Substitutions in a nanobody against a Prevotella amnii transposase domain protein

The target was the ISXO2-like transposase domain-containing protein from Prevotella amnii.

Target sequence: MIYYYYQNPNSITHKDIIDNKLIKSRFIYSINTYANAVKRVEGHIKYEAWALWKLYRCMFSVRYYAKGTKFENLVEIIIKQVHNKYWKKVKKNNNLSLTQKSFMYFFMSFPQFYKILLFIH

Starting nanobody, numbered sequentially along the chain: EVKLVESGGGLVQPGGSLRLSCAASGSVSSFLFIGWYRQTPGKQRDLVADILNSGDTDYGDSVKGRFTISRDNTKNTVYLQMNSLKPEDTAVYYCYGMKNIDRDYWGQGTQVTVSS

This is the structural model for those sequences.
Amino acid sequence: MIYYYYQNPNSITHKDIIDNKLIKSRFIYSINTYANAVKRVEGHIKYEAWALWKLYRCMFSVRYYAKGTKFENLVEIIIKQVHNKYWKKVKKNNNLSLTQKSFMYFFMSFPQFYKILLFIH
Amino acid sequence: EVKLVESGGGLVQPGGSLRLSCAASGSVSSFLFIGWYRQTPGKQRDLVADILNSGDTDYGDSVKGRFTISRDNTKNTVYLQMNSLKPEDTAVYYCYGMKNIDRDYWGQGTQVTVSS
Repeated sequence: MIYYYYQNPNSITHKDIIDNKLIKSRFIYSINTYANAVKRVEGHIKYEAWALWKLYRCMFSVRYYAKGTKFENLVEIIIKQVHNKYWKKVKKNNNLSLTQKSFMYFFMSFPQFYKILLFIH
Repeated sequence: EVKLVESGGGLVQPGGSLRLSCAASGSVSSFLFIGWYRQTPGKQRDLVADILNSGDTDYGDSVKGRFTISRDNTKNTVYLQMNSLKPEDTAVYYCYGMKNIDRDYWGQGTQVTVSS
């Protein structure tokens, strides 16, 4: 079974966007949840690799849904703060593949490509 | 450490006005966003209004057109002007601000009661 992030703004994000009073909170809550997971597994290099990967995928998703909203600038500031905080750990973690690190770097370096839909399994 | 202290709550008649203040012990311009949430007993806290670091404002649907949020960076204070108050606006109003993803602050709350 192939799973991948499906980028259909009208079908996937519509339900979450309709709950407007929680949109900002859901962006921040999602990123914070995975950042806390990285902290909890600090020093366990295999679990840390997995948590870092999920954190970056979460930030990619949040960037996509924030595009074109008044939260776009806020979300980009948060993503930059989190990236600056964790990128050294990503580079040093040998349980993250070169391919994974390259996608994380590309995603953070080129936000204009926020519609990328394919993930490595 | 930043402290947020609310003031200006009270009892008011329907159709009346109140102005809430949230005084910060540090710079309010350094928050990613800062503003107001409210809670009635047995319910979750709902967004009332906040100001993003960009200067953009965000309002809950039920208060748009009646409430106005503003800030005074020289006084490190955020204000909520509440006009045309309704009994449904009765709640504890909390000031809330986030400086970064892992550093946020809640005030202690101020009661607003709108009663005929």

All structures and binding effects described here were predicted by computation rather than measured.

The first candidate changed Asn100 to Asp in the binder's CDR3 and came out level in the prediction. The pose shifted and binder Ile101 lost target Ile28, but either side chain at position 100 only grazed target Gln81, suggesting that the added charge had little to engage. The starting design remained the incumbent.

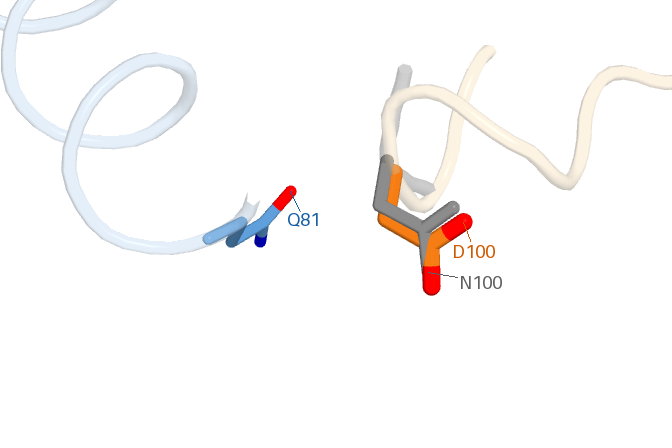
Asn100 to Asp near target Gln81, with the old binder overlaid on the new pose, the old side chain gray, the new one orange and the target residue blue. Throughout, dashed lines are the polar contacts of just the one model drawn; the text goes by what most predictions agree on, which may be fewer bonds.

Changing Met98 to Trp in CDR3 was predicted to destabilize the complex and was not kept. Methionine had rested against target Ile28, whereas the candidate could not be placed reliably, so its contacts offered no explanation.

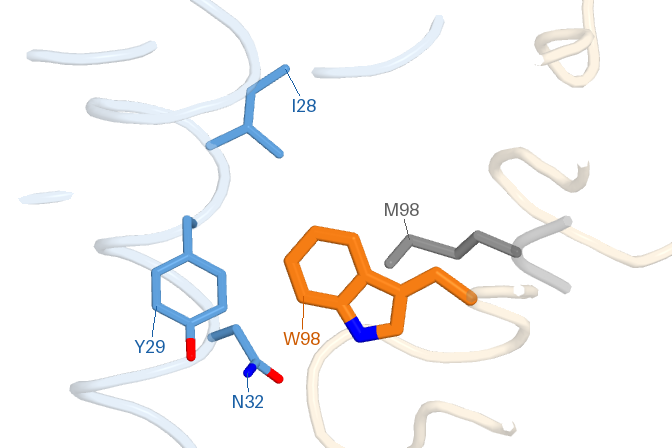
Met98 to Trp, with target Ile28, Tyr29 and Asn32.

A candidate combining Leu32 to Tyr in CDR1 with Asp102 to Glu and Asp104 to Ile in CDR3 came out ahead in the prediction and became the incumbent. Tyr32 preserved the packing against target Leu74 and Ile78 and added a hydrogen bond to target Gln81. The longer Glu102 gave up a salt bridge to target Lys39 but kept the one to Lys85, and made a hydrogen bond to Tyr86 and backbone hydrogen bonds with Asn32 and Asn36. Position 104 had no stable contact before or after.

The pose also shifted, creating salt bridges from binder Asp58 and Asp61 to target Lys24 and Lys21, respectively, at the cost of some packing by binder Leu52, Asp58 and Met98. The added polar contacts may explain the gain, although no single substitution could be credited.

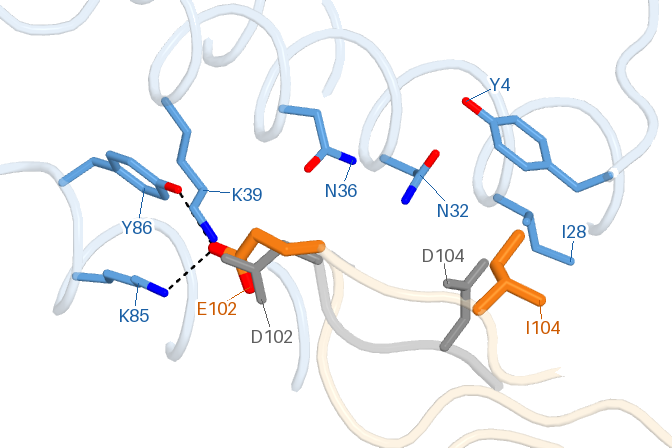
Asp102 to Glu and Asp104 to Ile, with the old binder overlaid on the new pose, among target Asn32, Asn36, Lys39, Lys85 and Tyr86.

Tyr32 to His, together with Asp56 to Ser and Asp58 to Glu in CDR2, was expected to reduce affinity greatly. No dependable pose emerged. In the incumbent, Asp56 lay against target Lys70 and Asp58 bridged target Lys24 and Lys70, so removing one acid and lengthening the other may have spoiled the fit to these lysines, while histidine offered a smaller, more polar ring than tyrosine.

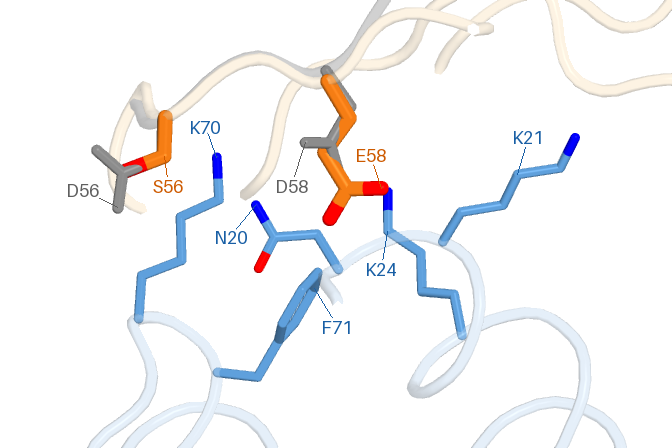
Asp58 to Glu and Asp56 to Ser, with target Lys21, Lys24, Lys70 and Phe71.

With Ile101 to Leu and Glu102 to Tyr in CDR3, the next candidate fell far behind in the prediction, and its placement was uncertain. Ile101 had fitted against target Ile31, Asn32, Ile78 and Val82. Leucine's different branching may have disturbed that fit, and tyrosine lacked the charge to pair with target Lys85.

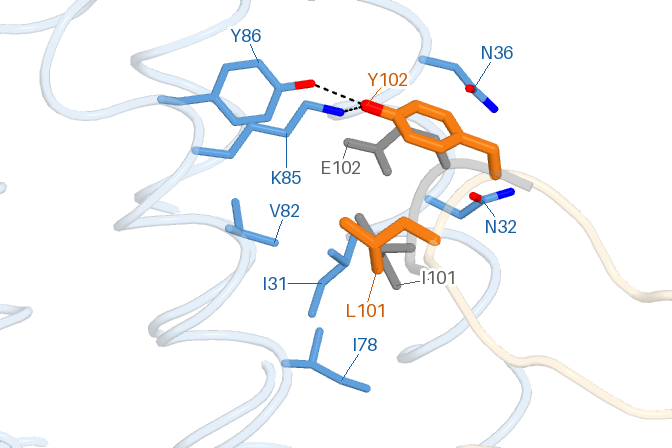
Glu102 to Tyr and Ile101 to Leu, with target Ile31, Asn32, Val82 and Lys85.

Pairing Met98 to Trp with Arg103 to Asp in CDR3 was predicted to stabilize the complex strongly, and both were carried forward. Where methionine had packed only against target Asn32, the broad indole also reached Ile28, Tyr29 and Ile78. Asp103 merely brushed target Asn32 and Lys39, though an acid probably suited that lysine better than arginine did. Binder Phe33 gained target Phe71 and Leu74, while binder Ile101 traded target Ile31 and Ile78 for Gln81. Since Trp98 alone had set back the starting design, its value apparently depended on Asp103, on the earlier substitutions and their shifted pose, or on both.

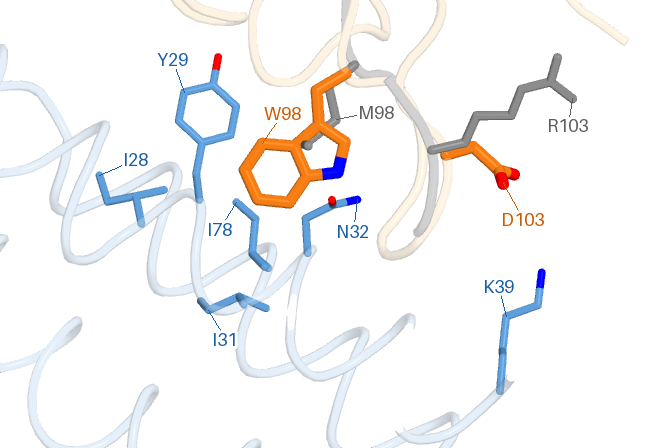
Met98 to Trp and Arg103 to Asp, with target Ile28, Tyr29, Asn32, Lys39 and Ile78.

Asn53 to Ser in CDR2, Trp98 to Phe and Asp103 to Arg together came out behind in the prediction. The smaller ring no longer reached target Ile78, Ser53 lost a glancing contact with target Ile77, and Arg103 lacked the one with target Lys39. Binder Leu52 gained target Leu74, but this evidently did not compensate.

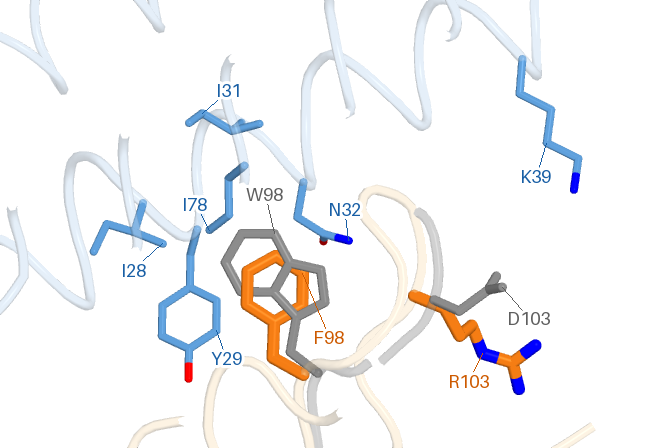
Trp98 to Phe and Asp103 to Arg, with target Ile28, Tyr29, Asn32, Lys39 and Ile78.

For Asp58 to Tyr with Trp98 to Asp, the expected result was a large reduction in affinity. No reliable pose was found. Plausible causes were the loss of the acid between target Lys24 and Lys70 and the introduction of a charge where tryptophan had covered target Ile28, Tyr29 and Ile78.

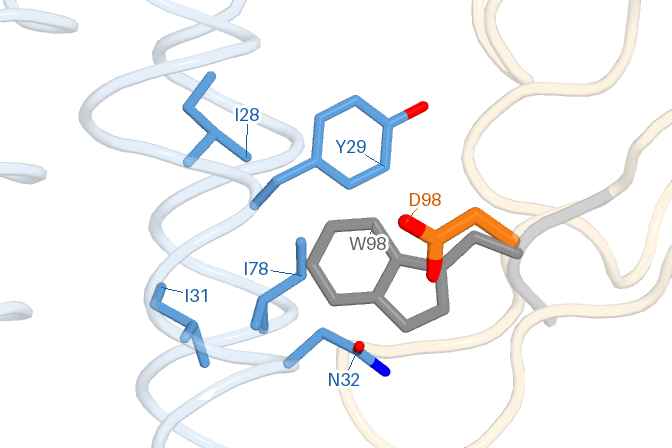
Trp98 to Asp, overlaid on the incumbent's pose, with target Ile28, Tyr29, Asn32 and Ile78.

The single substitution Glu102 to Asp was predicted to destabilize the complex. Aspartate formed salt bridges with both target Lys39 and Lys85, but lost the packing against them, the hydrogen bond to Tyr86 and the backbone hydrogen bond with Asn32. With charge unchanged, glutamate's extra reach appeared to matter more than an added salt bridge.

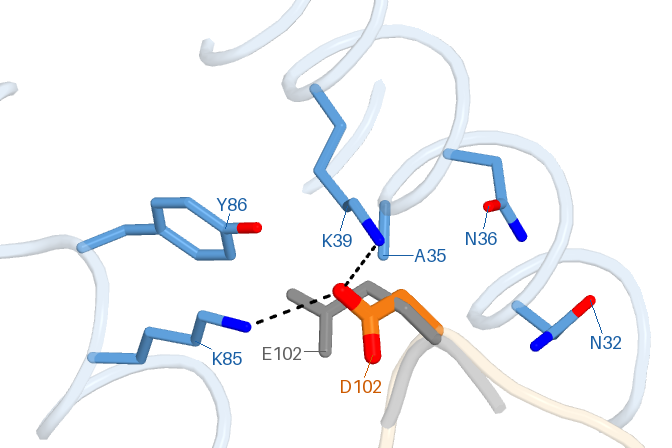
Glu102 to Asp, with target Asn32, Asn36, Lys39, Lys85 and Tyr86.

A candidate carrying Asp58 to Trp, Ile101 to Phe and Glu102 to Ser came out far behind in the prediction. Trp58 leaned on target Lys21 instead of bridging Lys24 and Lys70, and Ser102 retained only the backbone hydrogen bonds. Phe101 added target Ala35 and Tyr86, but binder Trp98 lost target Ile78. The new aromatic packing seemed a poor exchange for the acids.

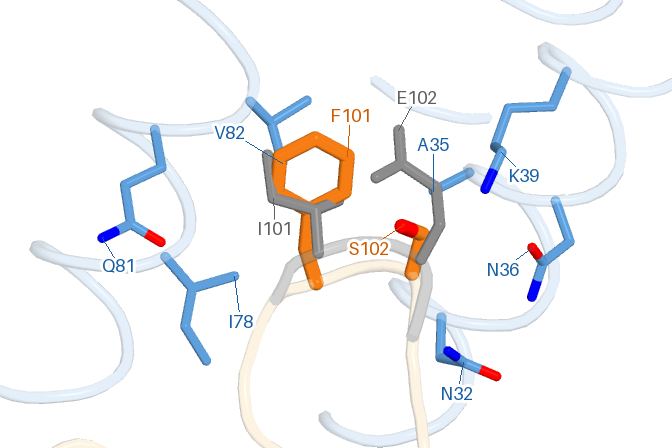
Ile101 to Phe and Glu102 to Ser, with target Asn32, Ala35, Asn36, Gln81 and Val82.

Combining Tyr32 to Lys, Leu52 to Trp in CDR2 and Glu102 to Gln was predicted to destabilize the complex severely, leaving the pose unresolved. Lysine brought a charge to the position facing target Leu74 and Ile78, tryptophan may have crowded target Lys70 and Phe71, and neutral glutamine could not form a salt bridge with target Lys85.

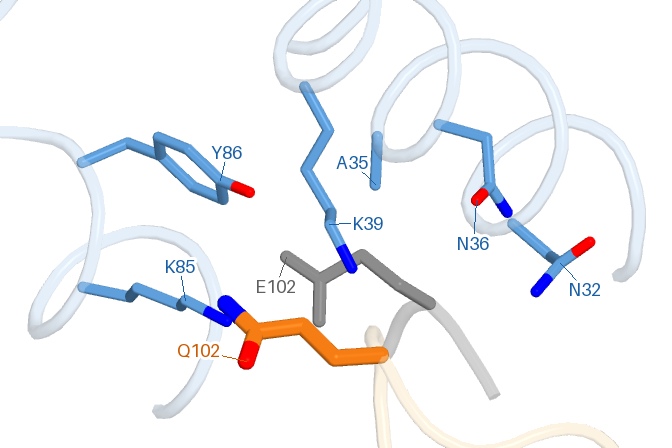
Glu102 to Gln, overlaid on the incumbent's pose, with target Asn36, Lys39, Lys85 and Tyr86.

On its own, Leu52 to Met was expected to enhance affinity, and this candidate became the incumbent. Methionine held on to target Lys70 and Phe71 and extended to Leu74, probably because its unbranched, flexible chain could follow the surface further. Binder Asn53 also settled against target Leu74, and binder Phe33 gained target Tyr29.

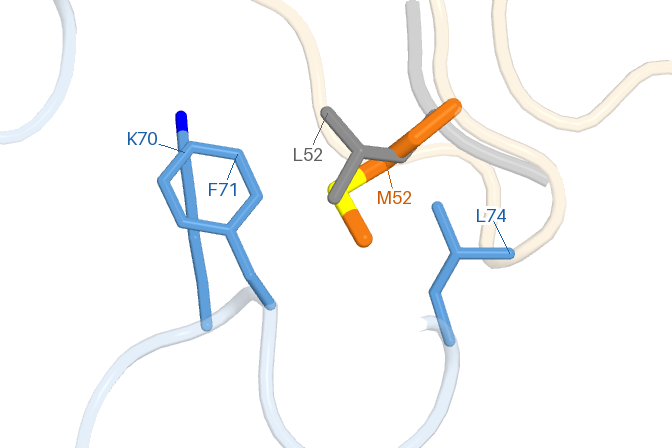
Leu52 to Met, with target Lys70, Phe71 and Leu74.

In CDR1, Tyr32 to Glu with Phe33 to Leu came out far behind in the prediction and gave no trustworthy pose. Tyr32 had covered target Leu74, Ile78 and Gln81, and Phe33 had spanned target Lys24, Tyr29, Phe71 and Leu74. An acid and a smaller aliphatic residue presumably matched this largely nonpolar surface less well than the rings.

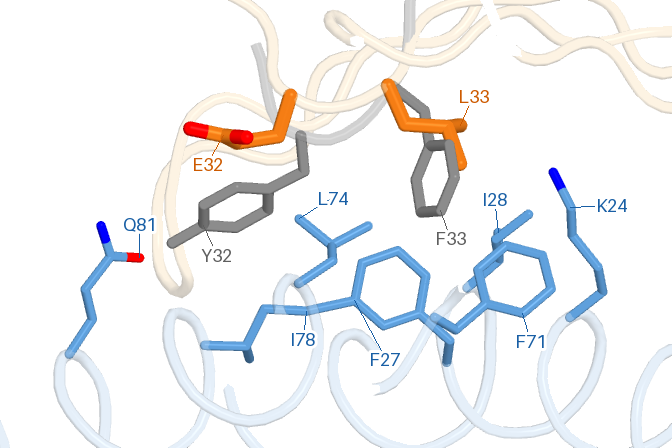
Phe33 to Leu and Tyr32 to Glu, with target Lys24, Phe71, Leu74, Ile78 and Gln81.

Reverting Tyr32 to Leu, Met52 to Leu and Trp98 to Met was expected to reduce affinity sharply. Leu32 lost target Gln81, Leu52 lost target Leu74, and Met98 only skimmed target Ile28 and Tyr29. Binder Tyr96 also lost a hydrogen bond to target Tyr29. Binder Ile101 moved back against target Ile31, Asn32 and Ile78, apparently without offsetting these losses.

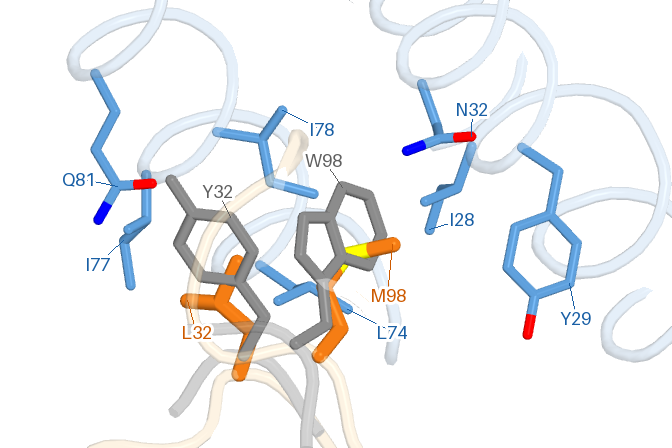
Tyr32 to Leu and Trp98 to Met, with target Ile28, Tyr29, Leu74, Ile78 and Gln81.

When Tyr32 to Lys and Phe33 to Ile were joined by Asp50 to Leu in CDR2, the complex was predicted to be greatly destabilized. The binder could not be positioned with confidence, possibly because it lacked both CDR1 rings as well as the salt bridge from Asp50 to target Lys24.

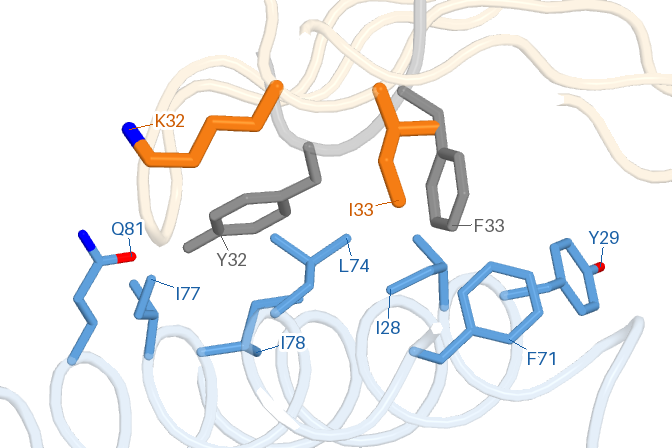
Phe33 to Ile and Tyr32 to Lys, with target Tyr29, Phe71, Leu74, Ile78 and Gln81.

Met52 to Leu with Trp98 to Phe put the candidate far behind in the prediction. Leu52 packed only against target Phe71, and Phe98 kept target Ile28 and Tyr29 but lost Asn32 and Ile78. Binder Asn53, Tyr96 and Ile101 lost contacts too, suggesting that the shorter side chains loosened the surrounding interface.

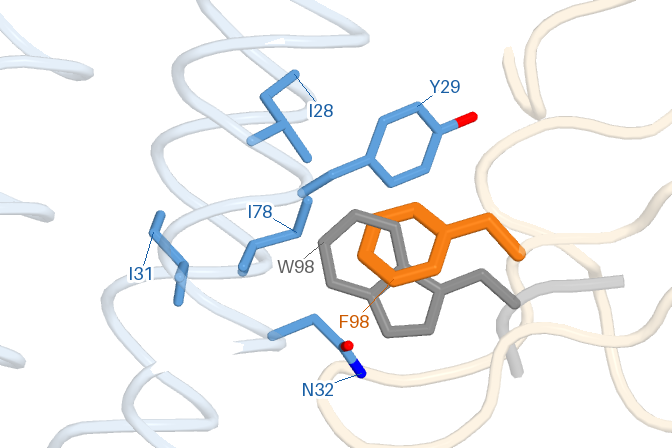
Trp98 to Phe, with target Ile28, Tyr29, Asn32 and Ile78.

The best design overall was the incumbent established by Leu52 to Met, which also carried Leu32 to Tyr, Met98 to Trp, Asp102 to Glu, Arg103 to Asp and Asp104 to Ile. It came out far ahead of the starting design in the prediction, with a confidently modelled interface.

Final sequence: EVKLVESGGGLVQPGGSLRLSCAASGSVSSFYFIGWYRQTPGKQRDLVADIMNSGDTDYGDSVKGRFTISRDNTKNTVYLQMNSLKPEDTAVYYCYGWKNIEDIYWGQGTQVTVSS

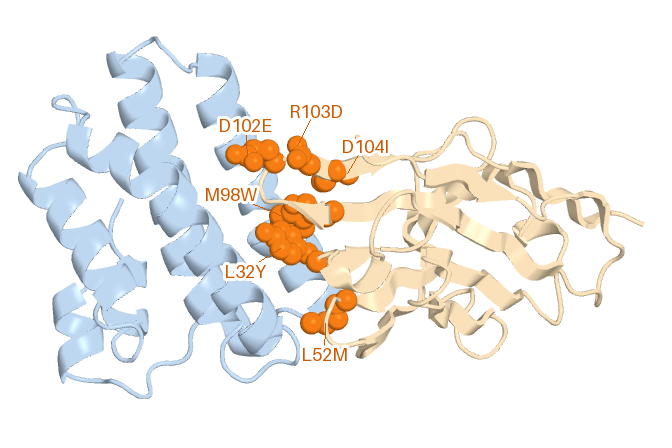
The final complex, with the target pale blue, the binder pale orange and the side chains that differ from the start as orange spheres.

The predictions favored a binder that covered the target's nonpolar helical surface at Ile28, Tyr29, Phe71, Leu74 and Ile78. On the binder, this meant aromatic rings at positions 32 and 33, with Tyr32 also hydrogen bonding to target Gln81, a flexible methionine at 52, and tryptophan at 98 when accompanied by the other retained substitutions. Binder Ile101 and Ile104 extended the packing to target Val82 and Tyr29, respectively. Around this surface, acids were favored opposite the target's lysines: binder Asp50 at Lys24, Asp58 between Lys24 and Lys70, Asp61 at Lys21, and Glu102 at Lys85.

Candidates fared worse when they put charges at binder positions 32 or 98, removed the lysine-paired acids, or shortened the retained side chains at 52, 98 or 102. The predicted preferences for Met52 and Glu102 were isolated by single substitutions, whereas the others were inferred from combined changes or modelled contacts.